# Interface edits in a minibinder against a Bacteroidota toxin

The target was a toxin from Bacteroidota, possibly a single domain of it.

Target sequence: MTKEEVELFLQEFRAKISANIGGVGIIIKRERTANLQTMLDLELTNVTVREHLKNLSYKDYYKGPAKDSNGGADLWEFGKKIKNKEIYIKITLGSFGKPVICISFHYPVRPIKYPLK

Starting binder sequence: MMITIKLKEEVKSKKEKEKLARAVGKAYLKALGFDVDPRGVFEDEDGGILAPYLDNGKIYYIAVYKNEIVIRTYESPRLR

Co-folded model of the target and the binder:
């Protein structure tokens, strides 16, 4: 992936959030219990996580796009230092007319690489 | 801390990965003196299964992929 391709994705991602597409703009996946653990550990709310995700840059890019095995929109993976901790982030644009989805927001299992940094 | 255990045979099914994640996590935490269950188990979209554990200010991720098991530990002074 080039810098320009990642920036186009992030541009659309931020646009859907800011426009509150689907009513809320973004859903953070609650079924992924590591997400809630990480948010509690770092004292983050849905609002603060939303702002961190809007501030993703191409330098935070790790992997993607990849096909979602569950048939959803393509998956994109990032890493970002938040409150001095590296956080693994997996996001997708979601369906047309529906919010974007933050699928993963937790500490990394495997090391994150930053090919555009 | 990160421990990677390479597997000689692939773990192919989601059910087998979940079962292994729970078994390994339980055994690992019990060896450290803790008798705890995971805070849920979920499949990552790239086929990995993750079982997060929390005990005594530490977070343990037990992750099972088709060819390896990863144990990752983080300090969590907030979640005691």

All structures and changes in binding described here were predicted by computer, not measured in the laboratory.

## The binder's sheet and the target's Y107–R110 loop

The first candidate, E45->W + I59->W, was computed to be unfavorable relative to the starting design. In the binder's second strand, E45 had formed salt bridges with target R32 and K90, whereas tryptophan only rested against target L75 and K90. In the fourth strand, W59 kept the isoleucine's contact with target Y107, reached Q37 and hydrogen-bonded to D41. Binder D44 also lost its salt bridge to target R32. The lost charge pairs may have outweighed the new contacts, although neither edit was isolated.

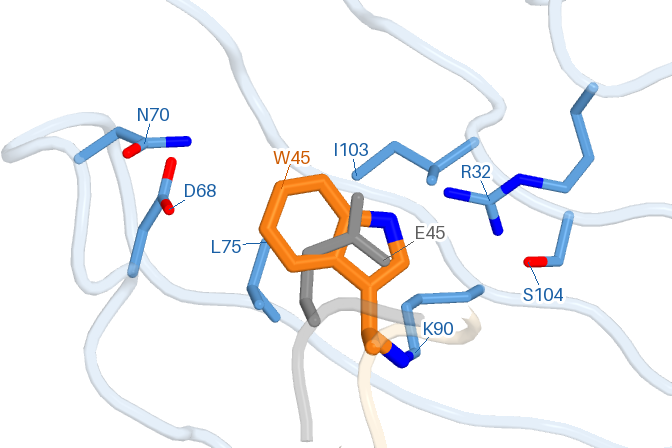
E45->W near target R32, L75 and K90, with the old side chain in gray, the new one in orange and target residues in blue. Here and below, any dashes link polar atoms that lie close in one sampled model; some don't hold up in repeat predictions, and the text doesn't count them.

I59->K, again made on the starting design, was computed to be strongly unfavorable. Isoleucine had lain against target Y107, and with lysine no reliable binding arrangement emerged. A charged, flexible side chain was probably a poor replacement for a nonpolar one beside this aromatic ring.

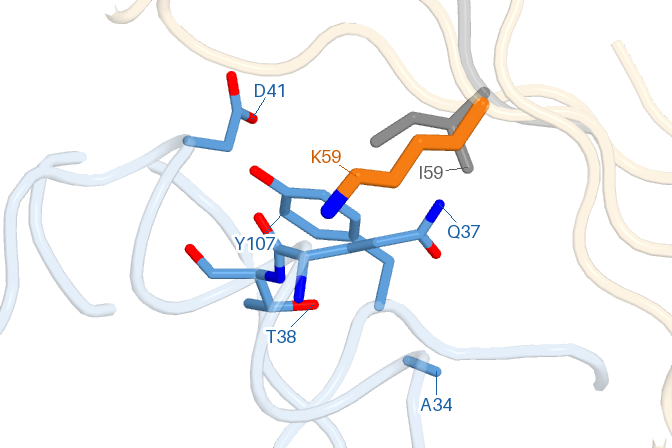
I59->K overlaid on the earlier design's pose, near target Q37, D41 and Y107.

Y74->T, in the fifth strand, was also computed to be highly unfavorable. The tyrosine had contacted target Y107 and P108 and hydrogen-bonded to the P108 backbone. The candidate could not be placed with confidence, but threonine was plausibly too short to supply either kind of interaction.

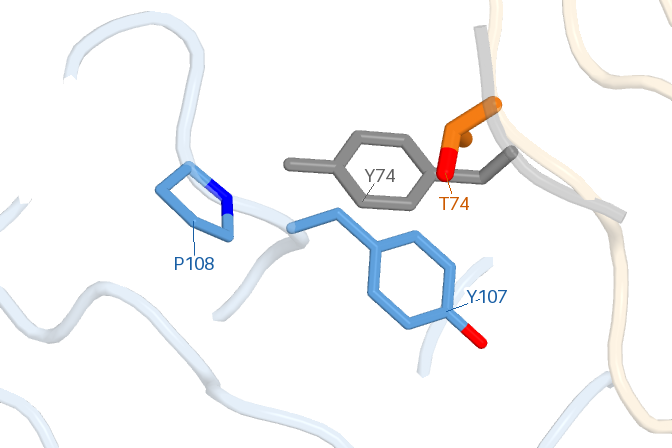
Y74->T beside target Y107 and P108.

For Y61->F + Y65->R, both in the fourth strand, the computed effect was strongly unfavorable. Binder Y61 had touched target A34, Y107 and V109 and hydrogen-bonded to the Y107 backbone, while binder Y65 had covered target V109 and R110. Phenylalanine lacks tyrosine's hydroxyl, and arginine would bring positive charge close to R110. Either could have hurt, and the modelled complex was too uncertain to distinguish them.

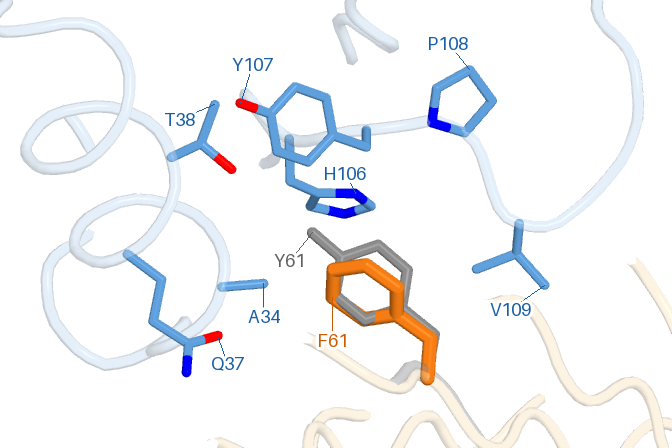
Y61->F superimposed on the earlier design's pose, near target A34, Y107 and V109.

The fifth-strand edit R72->F was computed to be very unfavorable. Arginine had hydrogen-bonded to the backbone of target V109, which a phenylalanine side chain cannot do. Loss of that bond was a likely cause, though there was no dependable pose to inspect.

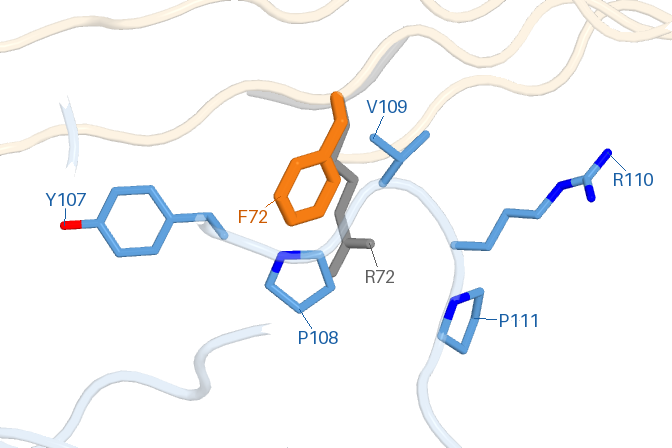
R72->F laid onto the earlier design's pose, alongside target P108, V109 and R110.

E68->W, in the same strand, was computed to be unfavorable by a wide margin. It removed a salt bridge with target R110 and left the binder's placement unresolved. The lost charge, the bulk of the new ring or both could have been responsible.

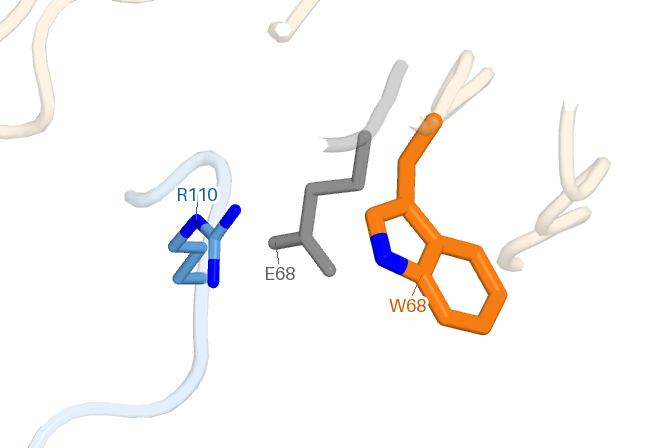
E68->W next to target R110.

Together, D46->W + Y61->D were computed to be strongly unfavorable, so the starting sequence remained the working design. Binder D46, in a loop, had no stable target contact, whereas binder Y61 had engaged target A34, Y107 and V109. No convincing complex was predicted. Removing the tyrosine was the more obvious suspect, but both candidates that replaced it also carried another edit.

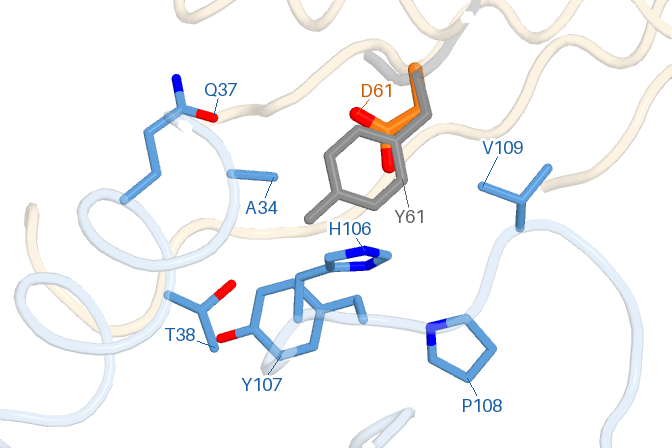
Y61->D overlaid on the earlier design's pose, near target A34, Y107 and V109.

## The second and third strands near target R32 and S69

F42->E was computed to be favorable and entered the working design. The second-strand phenylalanine had rested against target R32 and A34, and glutamate kept the R32 contact. Elsewhere, binder R72 gained packing with target V109, while binder R39 lost its backbone hydrogen bond to target T33 and binder E45 its salt bridge to target K90. A polar, acidic side chain may have suited the surroundings of R32 better than a phenyl ring, although it formed no salt bridge there.

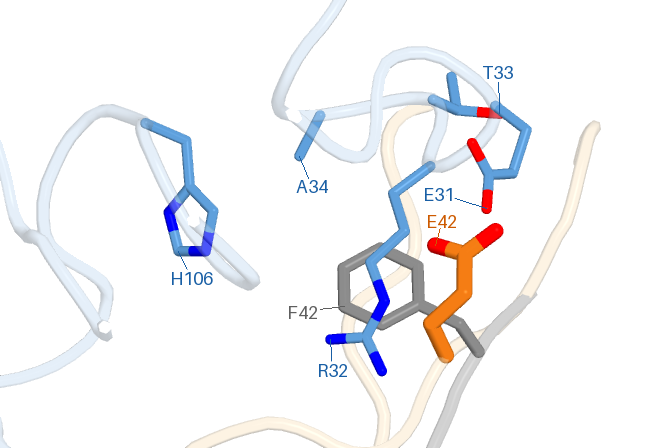
F42->E beside target R32, T33 and A34.

Added to that design, G47->D was computed to be favorable and was carried forward. Neither glycine nor aspartate at this third-strand position held a consistent target contact in this comparison. However, binder E42 gained a hydrogen bond to the backbone of target A34, and binder E45 came against target R110. The benefit may therefore have been indirect, through a small adjustment of the neighboring strand.

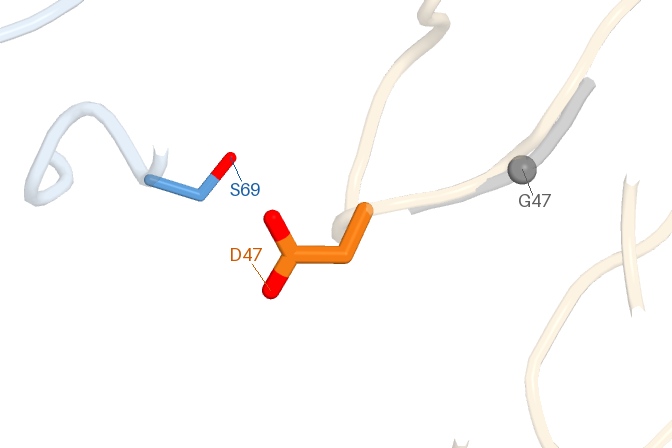
G47->D near target S69, with the old binder superimposed on the new pose.

The combination E42->R + L54->F was computed to be strongly unfavorable and was not kept. Binder E42 had hydrogen-bonded to the backbone of target T33 and A34. Arginine instead bonded to target H106 and placed its positive charge near target R32. At third-strand position 54, leucine had only grazed target Q37, while phenylalanine contacted T33, A34 and Q37. The binder shifted, and its E45 lost a salt bridge with target R110. Repulsion and lost backbone bonds offered one explanation, but the larger F54 could also have displaced the binder.

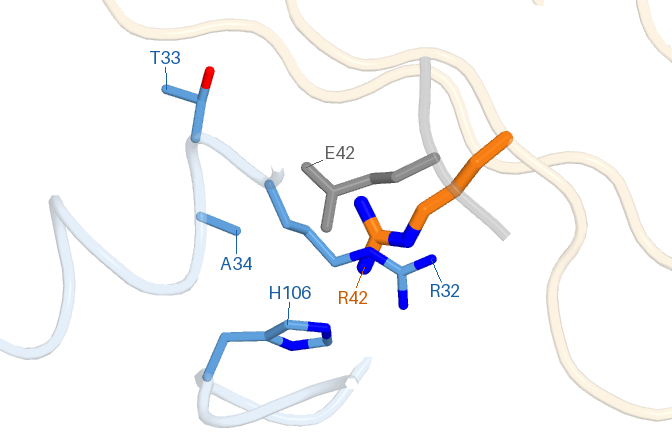
E42->R among target R32, T33, A34 and H106.

## Contacts around target V109 and the T33–D41 helix

On its own, Y65->T was computed to be highly unfavorable. The tyrosine's packing against target V109 and R110 gave way to a hydrogen bond with R110. Binder A63 gained contact with V109, but binder M2 lost its packing with R110, as did binder E45 with target Y62 and K63. A small polar group apparently could not replace the broad surface of the ring.

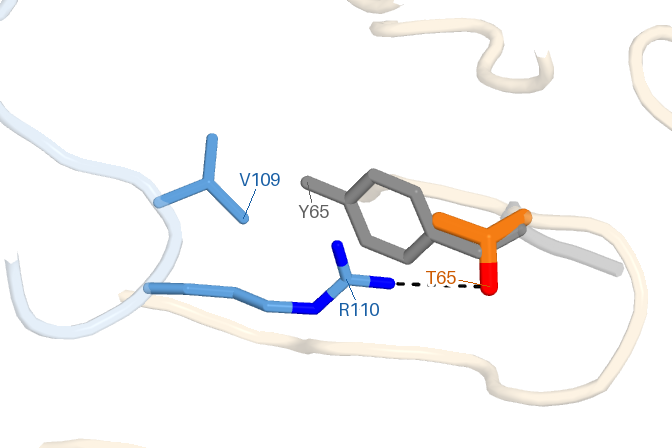
Y65->T beside target V109 and R110.

R39->W + P52->N was computed to be favorable, and both edits joined the working design. In the second strand, R39 had only brushed target T33, whereas tryptophan lay against T33 and Q37. In the third, proline had contacted target T33 and A34, and asparagine retained A34 while hydrogen-bonding to T33 and Q37. Binder G40 and E42 also gained hydrogen bonds to target T33, and binder D44 to target S104. The pair seemed to cover the helix better while satisfying its polar groups, though neither edit could be credited alone.

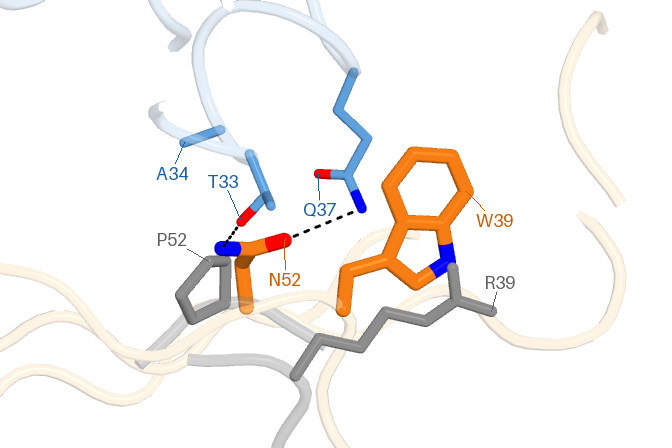
R39->W + P52->N with target T33, A34 and Q37.

M2->I, in the first strand, was computed to be about neutral, and methionine was retained. Methionine had rested against target P111, while isoleucine made only marginal contact with V109 and P111. Binder A63 also lost contact with target V109. This peripheral packing appeared to contribute little.

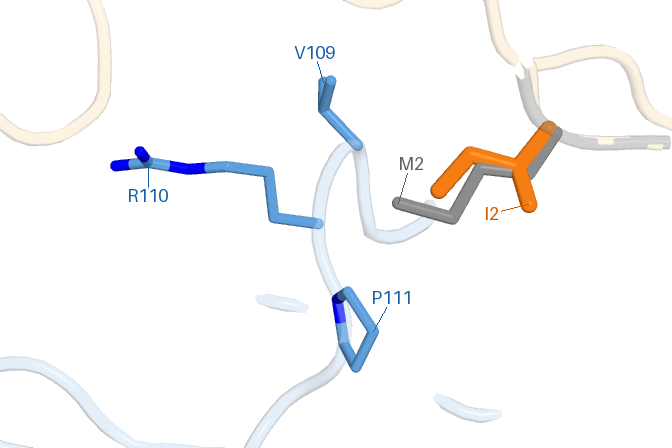
M2->I near target V109, R110 and P111.

## The binder's helix, adjoining loop and acidic contacts

The computed effect of L29->M + F34->V was favorable, and both edits were carried forward. Position 29 lay in the binder's helix and position 34 in a loop, neither in regular contact with the target before or after. Binder W39 gained contact with target L40, and binder E43 a salt bridge with target R32, while binder E42 lost its bond to the backbone of target A34. Repacking within the binder may have adjusted the second strand, but direct contacts did not explain the result.

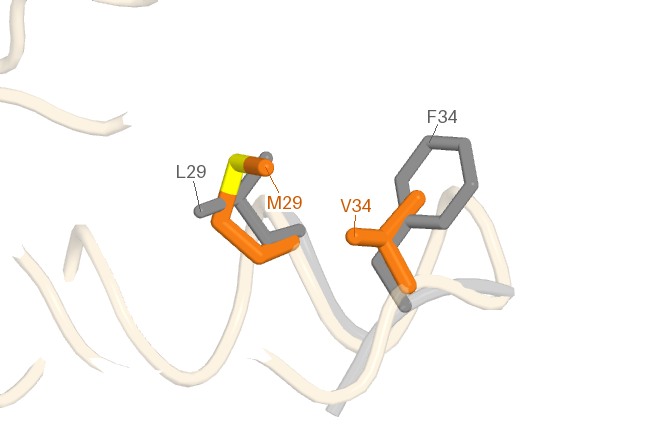
L29->M + F34->V, with no target residue close enough to be drawn.

E45->I was computed to be strongly unfavorable. By this stage, binder E45 formed salt bridges with target K63 and R110, hydrogen-bonded to Y62 and touched Y88, despite lying near the acidic target E77. Isoleucine merely contacted E77 and Y88, and binder R72 lost its packing against target V109. As with the earlier tryptophan, a hydrophobic side chain probably could not make up for the lost charge pairs, even though it removed a possible repulsion here.

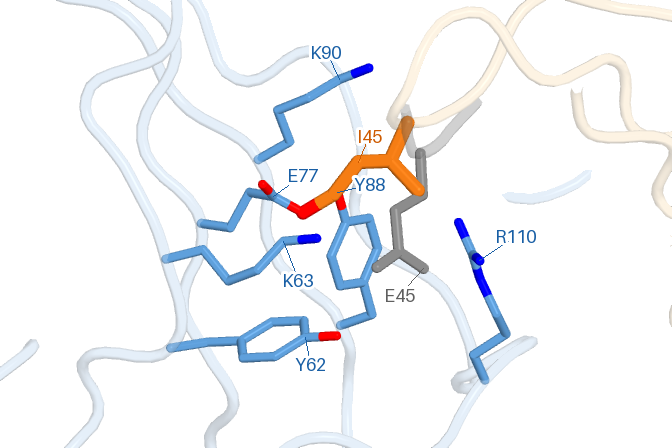
E45->I among target Y62, K63, E77, Y88 and R110.

E42->Q + E68->P was computed to be roughly neutral, leaving the working design unchanged. Glutamine preserved the contact with target R32 and the hydrogen bonds to T33, and also bonded to the A34 backbone. Proline gave up the salt bridge and scarcely reached target R110, while binder M2, L50 and N52 gained interactions with target R110, H106 and T33, respectively. Gains and losses may have cancelled. The E68 salt bridge appeared dispensable in this setting, suggesting that bulk contributed to the earlier E68->W result.

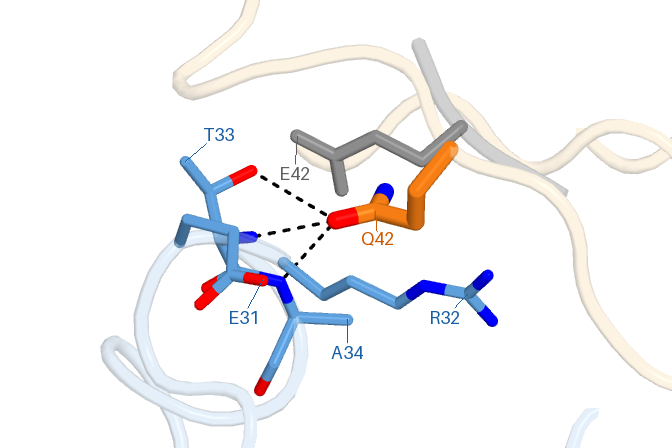
E42->Q beside target R32, T33 and A34.

## The complete interface

The best design carried L29->M + F34->V + R39->W + F42->E + G47->D + P52->N. It was computed to be far more favorable than the start, and its interface was predicted with confidence.

Final binder sequence: MMITIKLKEEVKSKKEKEKLARAVGKAYMKALGVDVDPWGVEEDEDDGILANYLDNGKIYYIAVYKNEIVIRTYESPRLR

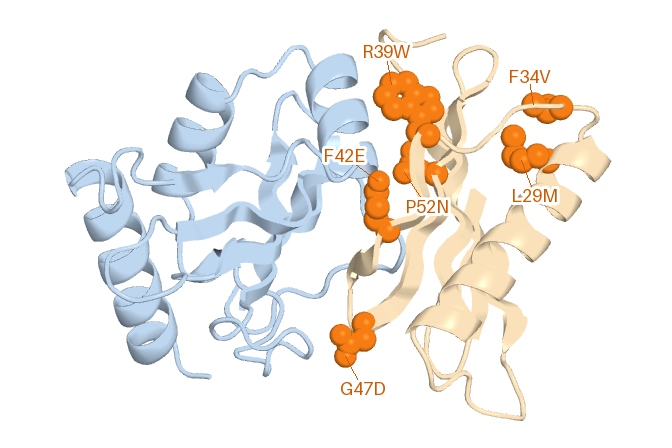
The whole final complex, with the target in pale blue, the binder in pale orange and side chains that differ from the start as orange spheres.

Against the target's Y107–R110 loop, the predictions favored aromatic and nonpolar packing combined with hydrogen bonds to the backbone. Binder I59, Y65, R72 and Y74 were each supported by a single edit, and Y61 only by paired edits. Along the target helix around T33 and Q37, they favored a large aromatic residue at binder position 39 together with a hydrogen-bonding amide at 52. Position 42 suited a polar side chain able to bond to target T33, with glutamate favored over phenylalanine and glutamine tolerated in a paired edit.

The predictions also favored an acidic binder stretch from 43 to 47. In the final model, binder E43 paired with target R32, and binder E45 and D46 with target K63 and R110. Binder D44 hydrogen-bonded to target S104 and H106, and binder D47 to target S69. Away from the interface, binder M29 and V34 were favorable as a pair.

The computed results argued against shrinking binder Y65 or Y74 to threonine, placing lysine at 59 or a bulky ring at 68, and making 45 or 72 hydrophobic. Less conclusively, they also argued against a positive charge at binder position 42, beside target R32.